# Mutating a nanobody against a Poribacteria sorting domain

The target is a secretion system C-terminal sorting domain-containing protein from a Poribacteria bacterium, possibly one domain of it.

Target sequence: MSSETVYNYPNPFRSSQGTTFRYVANEEVEEITVQIFNLNGEPIGILRRNGDGDIKWPNPDLNFGLYVYQMEVQLGTGQTRTFQRLLQVE

Starting nanobody, numbered sequentially along the chain: QVQLVESGGGSVQAGGSLRLSCAASGYTFNIILMGWFRQAPGKEREGVAALMTDDGQTYYADSVKGRFTVSLDNAKNTVYLQMNSLKPEDTALYYCAALVSLRPNRGSGSMKAYWGQGTQVTVSA

The predicted pose of the binder on its target:
């Protein structure tokens, strides 16, 4: 039931390619927020979408390296789910 | 506050193996990533291997794939780096790092990085 998948593609990616964040689950989604952090914990970007769907980041202009993103998904039930994943820029 | 203590460094001949350990203590509830970085003299610090605590996803630098394995013992809050088939090029100061999701203040700056003091790995030809 609550089996969900969170990822971005491509990953790794070149900054000029961009990447796309995806949340996949069988439930009503009200809002998706993706925050991106460097490994010092500094926020470097935020992306939002109302409803279900992909979030594209077409030219983030990031240096080569490892980053983390946090996806927050607000569900139609009022529940919020939070996920963290690695983001690799080549 | 999180404290990280590395151990397991040392000297080994090329082709040998070492296992690094990094024990986390203190406020460890919200550690979201633990990983290993290294810095050789005259070089920039580089990521070696990392593990996300949420989904278990791992990353390895291309130079270490197939030779190094990162793993986590959740009961001990300890990350390991098993280093096999060591090469002189692996010689560096190895640092453990943890990324912690900070509770509370909404908005930017919700994460903080912690670093160990480093443990030396020396690989002789």
């Amino acid at each position: 039931m609550s089996s969900e998948t969170v990822y971005n593609y491509p990953n790794p990616f070149r900054s000029s390619q961009g990447t796309t964040f995806r949340y996949v689950a069988n439930e009503e989604v009200e809002e998706i927020t993706v925050q991106i952090f460097n490994l010092n914990g500094e926020p470097i970007g935020i992306l939002r979408r109302n409803g279900d769907g992909d979030i594209k980041w077409p030219n983030p202009d990031l240096n080569f390296g490892l980053y983390v993103y946090q996806m927050e998904v607000q569900l139609g039930t009022g529940q919020t789910r939070t996920f963290q994943r690695l983001l690799q820029v080549e | 506050q999180v404290q990280l203590v590395e151990s397991g460094g040392g000297s080994v001949q090329a082709g040998g193996s070492l296992r690094l350990s990094c024990a986390a203590s203190g406020y460890t509830f919200n550690i979201i990533l633990m990983g290993w970085f290294r810095q050789a003299p005259g070089k920039e610090r580089e990521g070696v291997a990392a593990l996300m605590t949420d989904d278990g996803q791992t990353y390895y630098a291309d130079s270490v794939k197939g030779r190094f394995t990162v793993s986590l013992d959740n009961a001990k809050n300890t990350v390991y780096l098993q280093m096999n088939s060591l090469k002189p090029e692996d010689t560096a100061l190895y640092y453990c790092a943890a990324l912690v999701s900070l509770r509370p203040n909404r908005g930017s700056g919700s994460m903080k990085a912690y670093w160990g003091q480093g443990t030396q790995v020396t690989v002789s030809a």

None of these binders has been made or tested, and all structures and binding effects are predictions.

## Ser110Asn

The binder's Ser110, in CDR3, grazes the target's Phe37. How does Ser110Asn compare with the starting design?

Result: It ranks about the same and is not kept. Asparagine also brushes the target's Gln70, but both contacts are probably too light to matter.

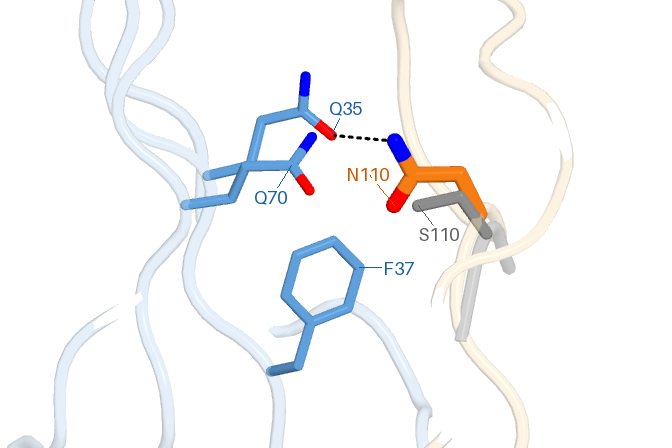
Ser110Asn near the target's Gln35, Phe37 and Gln70, with the old side chain gray, the new one orange and target residues blue. These views use one predicted model apiece and draw its polar contacts as dashes; the text goes by what most predictions agree on, which may be fewer bonds.

## Ala50Phe and Met52Gln

In CDR2, Ala50 skims the target's Leu66, while Met52 lies against Val68, Gln84, Arg85 and Leu86. What do Ala50Phe and Met52Gln do together?

Result: The calculation disfavors the pair, which is dropped. Phenylalanine meets the target's Leu39 and Leu66, but glutamine retains only Leu86. The binder's Asp54 loses its hydrogen bond to Gln84, and Asp55 loses Arg85. Either added bulk or added polarity could be unseating CDR2.

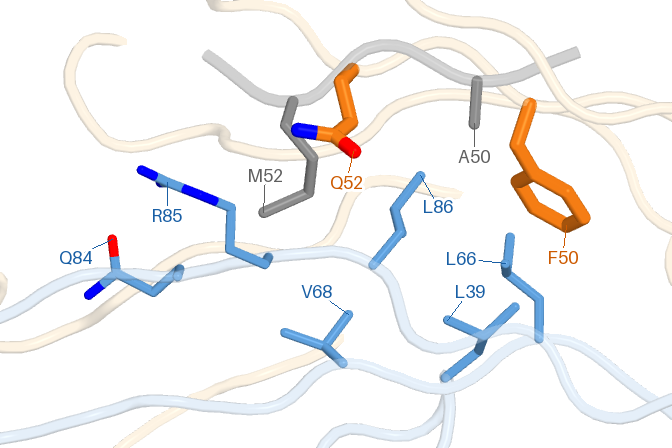
Ala50Phe and Met52Gln with the target's Leu39, Leu66, Val68 and Gln84 to Leu86.

## Tyr59Asp

The binder's Tyr59 rests against the target's Gln88. How does Tyr59Asp fare?

Result: It ranks far worse and is discarded. The binder can no longer be placed reliably, suggesting that a short, charged side chain cannot replace the broad aromatic ring.

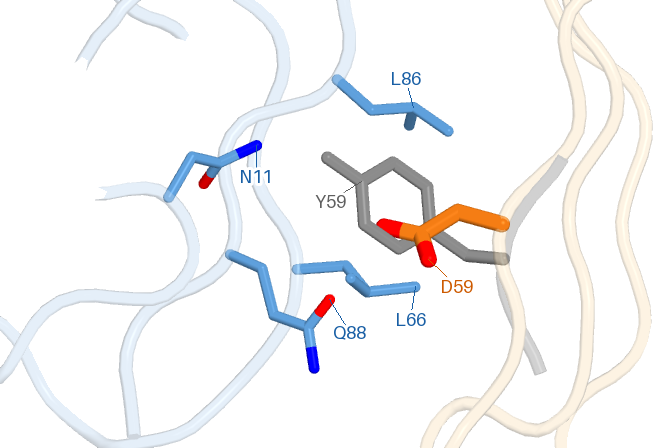
Tyr59Asp with the target's Asn11, Leu66, Leu86 and Gln88.

## Met52Ile

The binder's Met52 covers the target's Val68, Gln84, Arg85 and Leu86. What happens with Met52Ile alone?

Result: This variant is favored by the calculation and becomes the best design so far. Isoleucine touches the same residues, so contacts alone do not explain the gain. Its stiffer, branched shape may fill the site more snugly.

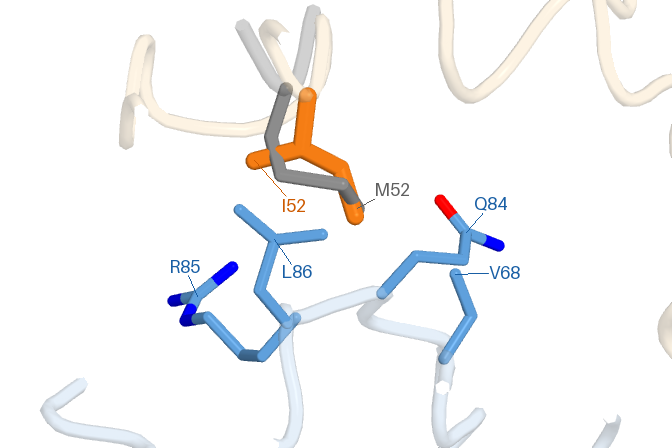
Met52Ile against the target's Val68, Gln84, Arg85 and Leu86.

## Gly109Thr

The backbone of the binder's Gly109 hydrogen-bonds to the target's Gln35. Does Gly109Thr change the ranking?

Result: It ranks level with the Ile52 design, which stays. The hydrogen bond gives way to light contact with the target's Gln35 and Phe37, apparently an even trade.

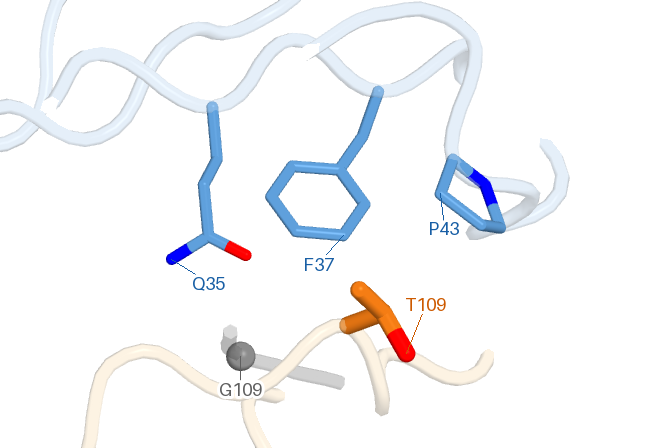
Gly109Thr near the target's Gln35, Phe37 and Pro43.

## Gly107Arg and Lys112Gly

In CDR3, the Gly107 backbone hydrogen-bonds to the target's Glu72, and Lys112 grazes Gly41. Where do Gly107Arg and Lys112Gly leave the design?

Result: The calculation shows no preference, and neither is kept. Arginine forms a salt bridge with the target's Glu31, perhaps offset by the lost hydrogen bond and the like charge of nearby Arg48. The new glycine makes no lasting contact.

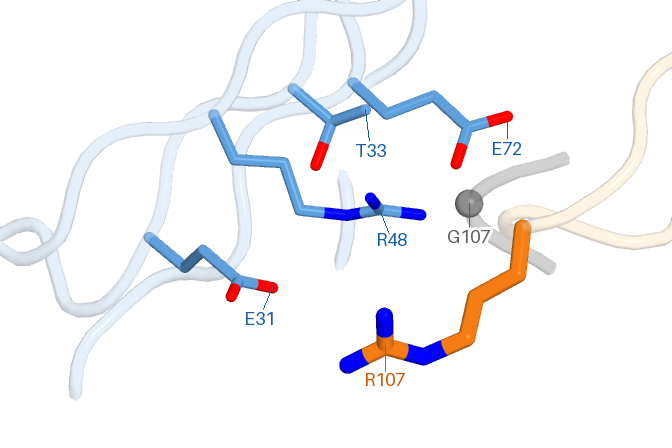
Gly107Arg among the target's Glu31, Thr33, Arg48 and Glu72.

## Ile32Ser and Met111Gln

Ile32, in CDR1, leans on the target's Gln84, while Met111, in CDR3, covers Phe37, Gly41 and Gln70. How do Ile32Ser and Met111Gln compare?

Result: The pair is strongly disfavored and set aside. Serine still meets Gln84, but glutamine loses Gln70, and the binder's Ile52 parts from the target's Val68. Both mutations replace nonpolar side chains with polar ones, so either could be responsible.

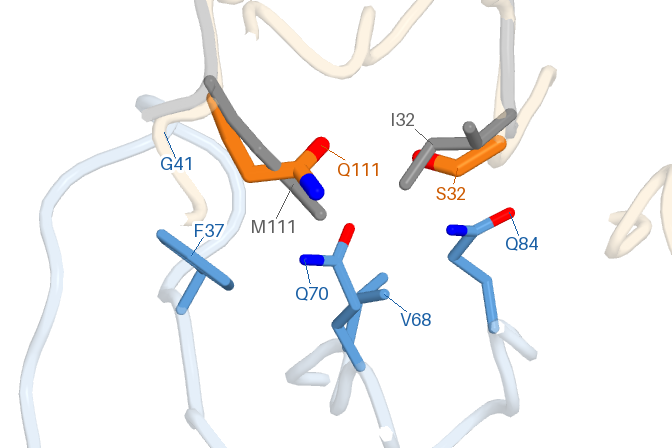
Ile32Ser and Met111Gln with the target's Phe37, Gly41, Val68, Gln70 and Gln84.

## Thr58Ile and Pro104Trp

The binder's Thr58 and Pro104 only brush the target's Leu86 and Thr82, respectively. What comes of Thr58Ile and Pro104Trp?

Result: The ranking holds steady, and neither is adopted. Isoleucine remains peripheral. Tryptophan lies against the target's Phe37 and Gln70 and hydrogen-bonds to the latter, so the contacts leave the tie unexplained.

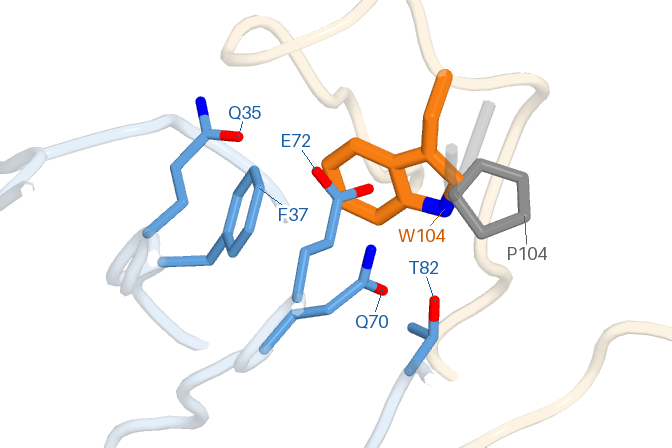
Pro104Trp with the target's Gln35, Phe37, Gln70, Glu72 and Thr82.

## Asp55Gln

The binder's Asp55 lies against the target's Arg85 and forms a salt bridge with it. How does Asp55Gln rank?

Result: About the same, so it is not kept. Glutamine still touches Arg85, without the salt bridge. The binder's Asp54 loses its bonds to Gln84 and Arg85, and Ile52 loses Val68. Despite these unexplained side effects, the tie suggests that position 55 needs no charge.

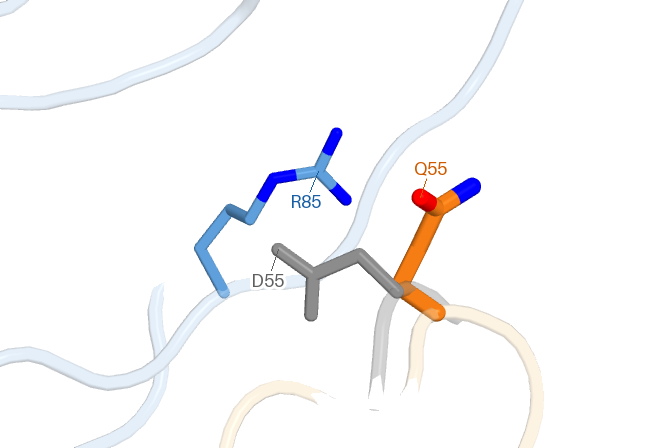
Asp55Gln beside the target's Arg85.

## Leu33Ile and Gly107Tyr

Leu33, in CDR1, skims the target's Leu39, Val68 and Leu86, while the binder's Gly107 bonds to Glu72. What follows from Leu33Ile and Gly107Tyr?

Result: The variant ranks much worse and is dropped. Isoleucine presses on the target's Val68 and Leu86, while the binder's Ile52 loses Val68. Tyrosine only grazes Gln35, Ile46 and Arg48. The earlier arginine variant lost the Glu72 bond yet tied, so crowding near Val68 is a plausible but unproven cause.

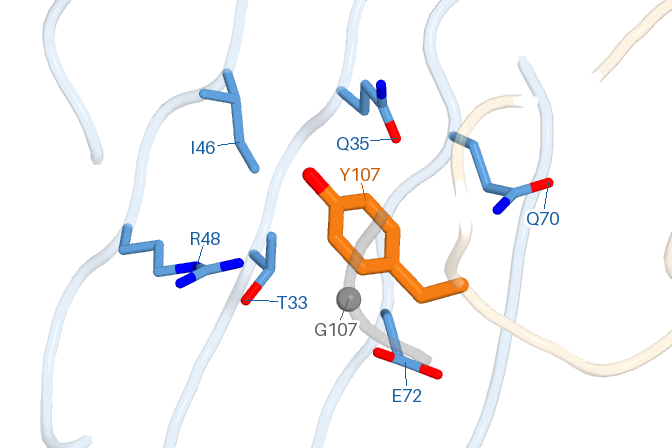
Gly107Tyr with the target's Thr33, Gln35, Ile46, Arg48, Gln70 and Glu72.

## Asp55Asn and Leu99Gly

The binder's Asp55 pairs with the target's Arg85, and Leu99, in CDR3, sits against Leu39 and Val68. How do Asp55Asn and Leu99Gly fare?

Result: The calculation heavily disfavors this variant, finding no dependable placement, and it is discarded. Since neutralizing position 55 was tolerated before, the likelier cause is the nonpolar gap left by removing leucine.

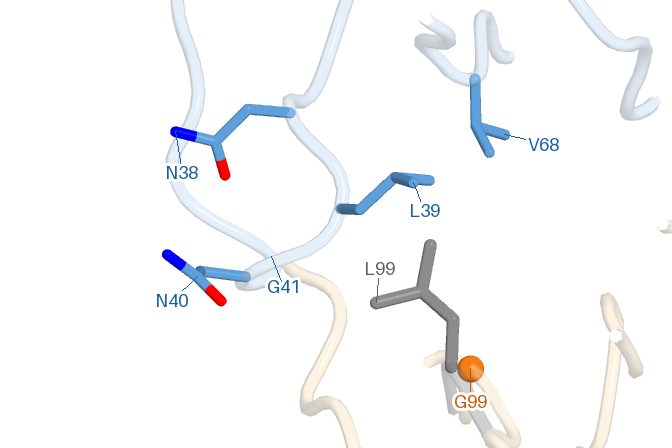
Leu99Gly with the target's Asn38 to Gly41 and Val68.

## Ala50Met and Ile52Tyr

The binder's Ala50 grazes the target's Leu66, and Ile52 spans Val68 and Gln84 to Leu86. What is the effect of Ala50Met and Ile52Tyr?

Result: The pair ranks worse and is not kept. The binder sits differently, with methionine on the target's Leu86 and tyrosine touching Arg85 and hydrogen-bonding to the Leu86 backbone. The original arrangement may lack room for one or both larger side chains.

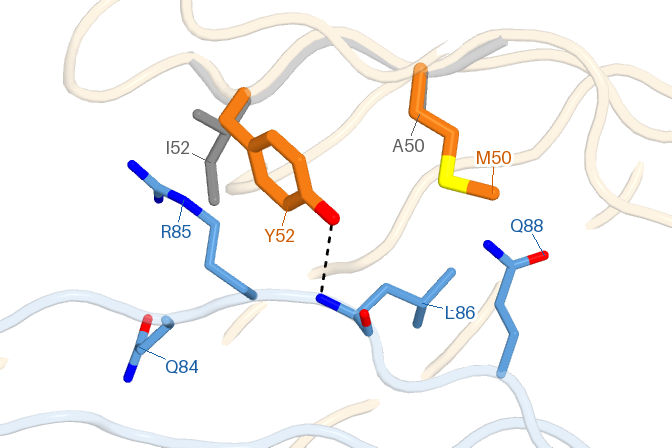
Ala50Met and Ile52Tyr near the target's Gln84 to Leu86 and Gln88, with the old binder laid onto the new pose.

## Asp55Asn and Gly109Ser

The binder's Asp55 forms its salt bridge with the target's Arg85, and the Gly109 backbone bonds to Gln35. How do Asp55Asn and Gly109Ser compare?

Result: They rank better, and both join Ile52 in the best design so far. Asparagine stays against Arg85. Unlike threonine, serine preserves the backbone bond, and it adds hydrogen bonds to the target's Gln35 and Gln70. The binder's Arg106 also gains one to Thr80. These bonds may explain the improvement, though neither mutation is isolated.

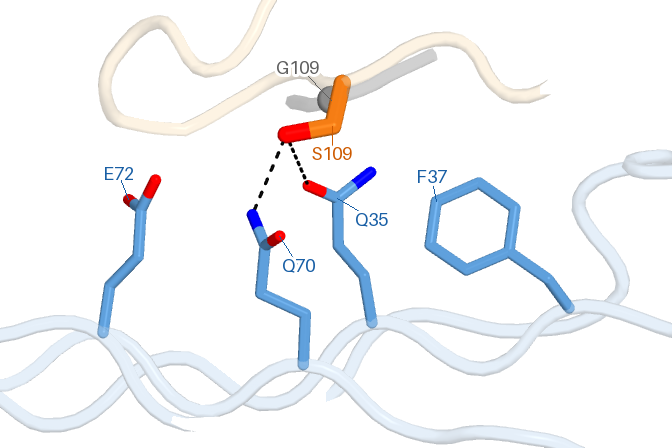
Gly109Ser with the target's Gln35, Phe37, Gln70 and Glu72.

## Ile32Val and Ser108Leu

The binder's Ile32 rests on the target's Gln84, and Ser108 brushes Gln35. Where do Ile32Val and Ser108Leu rank?

Result: The calculation favors the pair, and both are carried forward. Valine keeps Gln84, while leucine settles against the target's Gln35 and Ile46. That nonpolar contact may outweigh the hydrogen bonds lost from the binder's Arg106 to Thr80 and Gly107 to Glu72, although valine could also contribute.

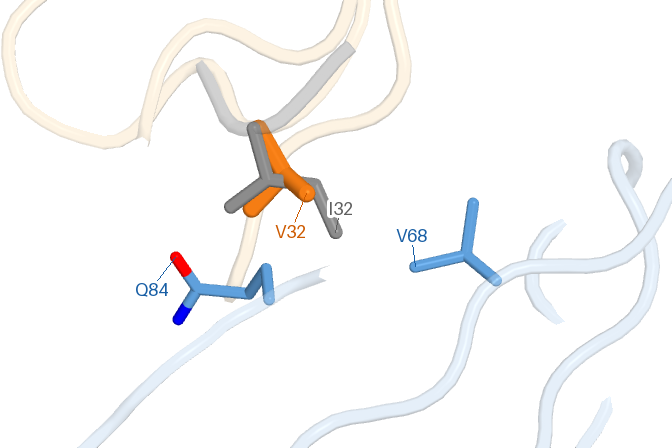
Ile32Val near the target's Val68 and Gln84.

## Thr58Lys and Ser101Thr

The binder's Thr58 skims the target's Leu86, and Ser101 skims Gln70. What do Thr58Lys and Ser101Thr do?

Result: The ranking is essentially unchanged, and neither is kept. Both replacements make the same faint contacts, suggesting tolerant positions at the rim.

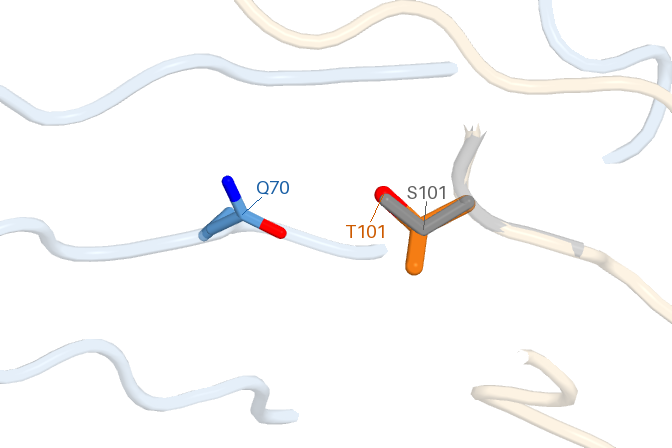
Ser101Thr beside the target's Gln70.

## Ala113Pro

Ala113, in CDR3, sits against the target's Asn40. How does Ala113Pro fare?

Result: It is neither favored nor disfavored, and alanine stays. Proline is compact and keeps the Asn40 contact, which may suffice, although the binder's Met111 loses Gly41.

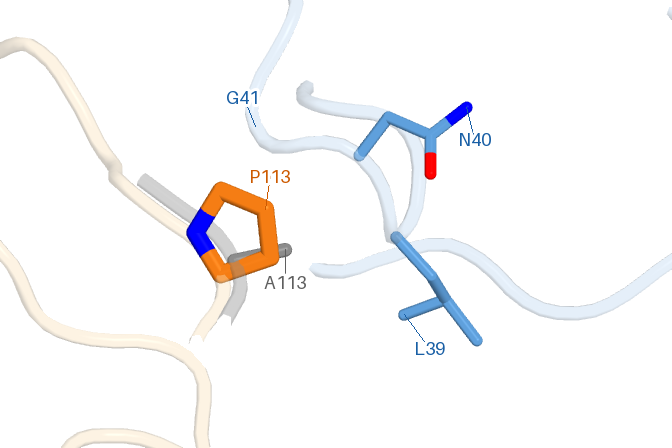
Ala113Pro with the target's Leu39, Asn40 and Gly41.

## Met111Arg

The binder's Met111 now lies against the target's Phe37 and Gly41. What happens with Met111Arg?

Result: It ranks worse, and methionine stays. Arginine retains both contacts and adds hydrogen bonds to the target's Gln70 and Gln84. These may not repay the cost of partly burying a charge, and a preference for nonpolar side chains would also fit the earlier glutamine variant.

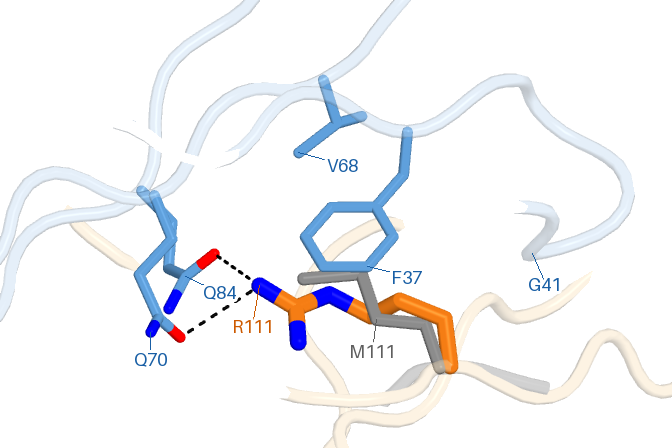
Met111Arg with the target's Phe37, Gly41, Val68, Gln70 and Gln84.

## What the target wants from a binder

The best design overall combines Ile32Val, Met52Ile, Asp55Asn, Ser108Leu and Gly109Ser. It ranks far better than the start, with a confidently predicted interface.

Final sequence: QVQLVESGGGSVQAGGSLRLSCAASGYTFNIVLMGWFRQAPGKEREGVAALITDNGQTYYADSVKGRFTVSLDNAKNTVYLQMNSLKPEDTALYYCAALVSLRPNRGLSSMKAYWGQGTQVTVSA

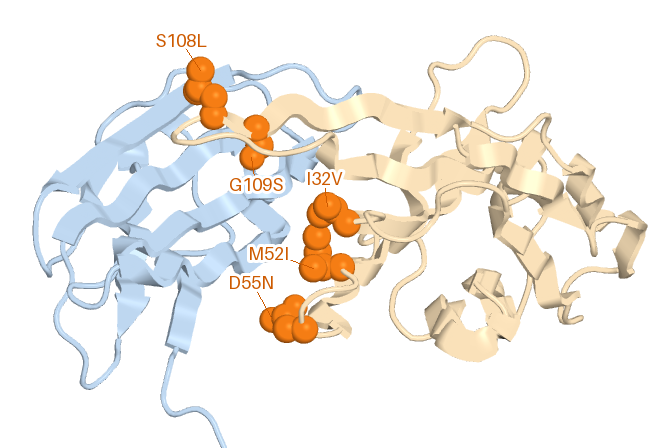
The final complex, with the target pale blue, the binder pale orange and side chains that differ from the start as orange spheres.

The predictions favor medium-sized nonpolar side chains against the target's strands. The binder's Ile52 covers Val68 and Gln84 to Leu86, Leu99 meets Leu39 and Val68, Met111 lies on Phe37 and Gly41, Leu108 reaches Gln35 and Ile46, and Val32 touches Gln84. Aromatic rings also serve, with the binder's Tyr59 on the target's Leu66 and Gln88, and its framework Phe37 on Leu39.

Polar groups complete the modelled interface. The binder's Asp54 bonds to the target's Gln84 backbone and Arg85, Gln57 to the Leu86 backbone, and the small Ser109 to Gln35 and Gln70. A neutral amide suffices at binder position 55, and positions 58, 101, 110 and 113 tolerate the changes tried.

The calculation argues against aspartate at binder position 59 and arginine at 111. Less certainly, because the mutations came in pairs, it disfavors glycine at 99, serine at 32, glutamine at 111, Ile33 with Tyr107, and a bulky residue at 50 with glutamine or tyrosine at 52. Extra hydrogen bonds alone do not ensure stronger predicted binding.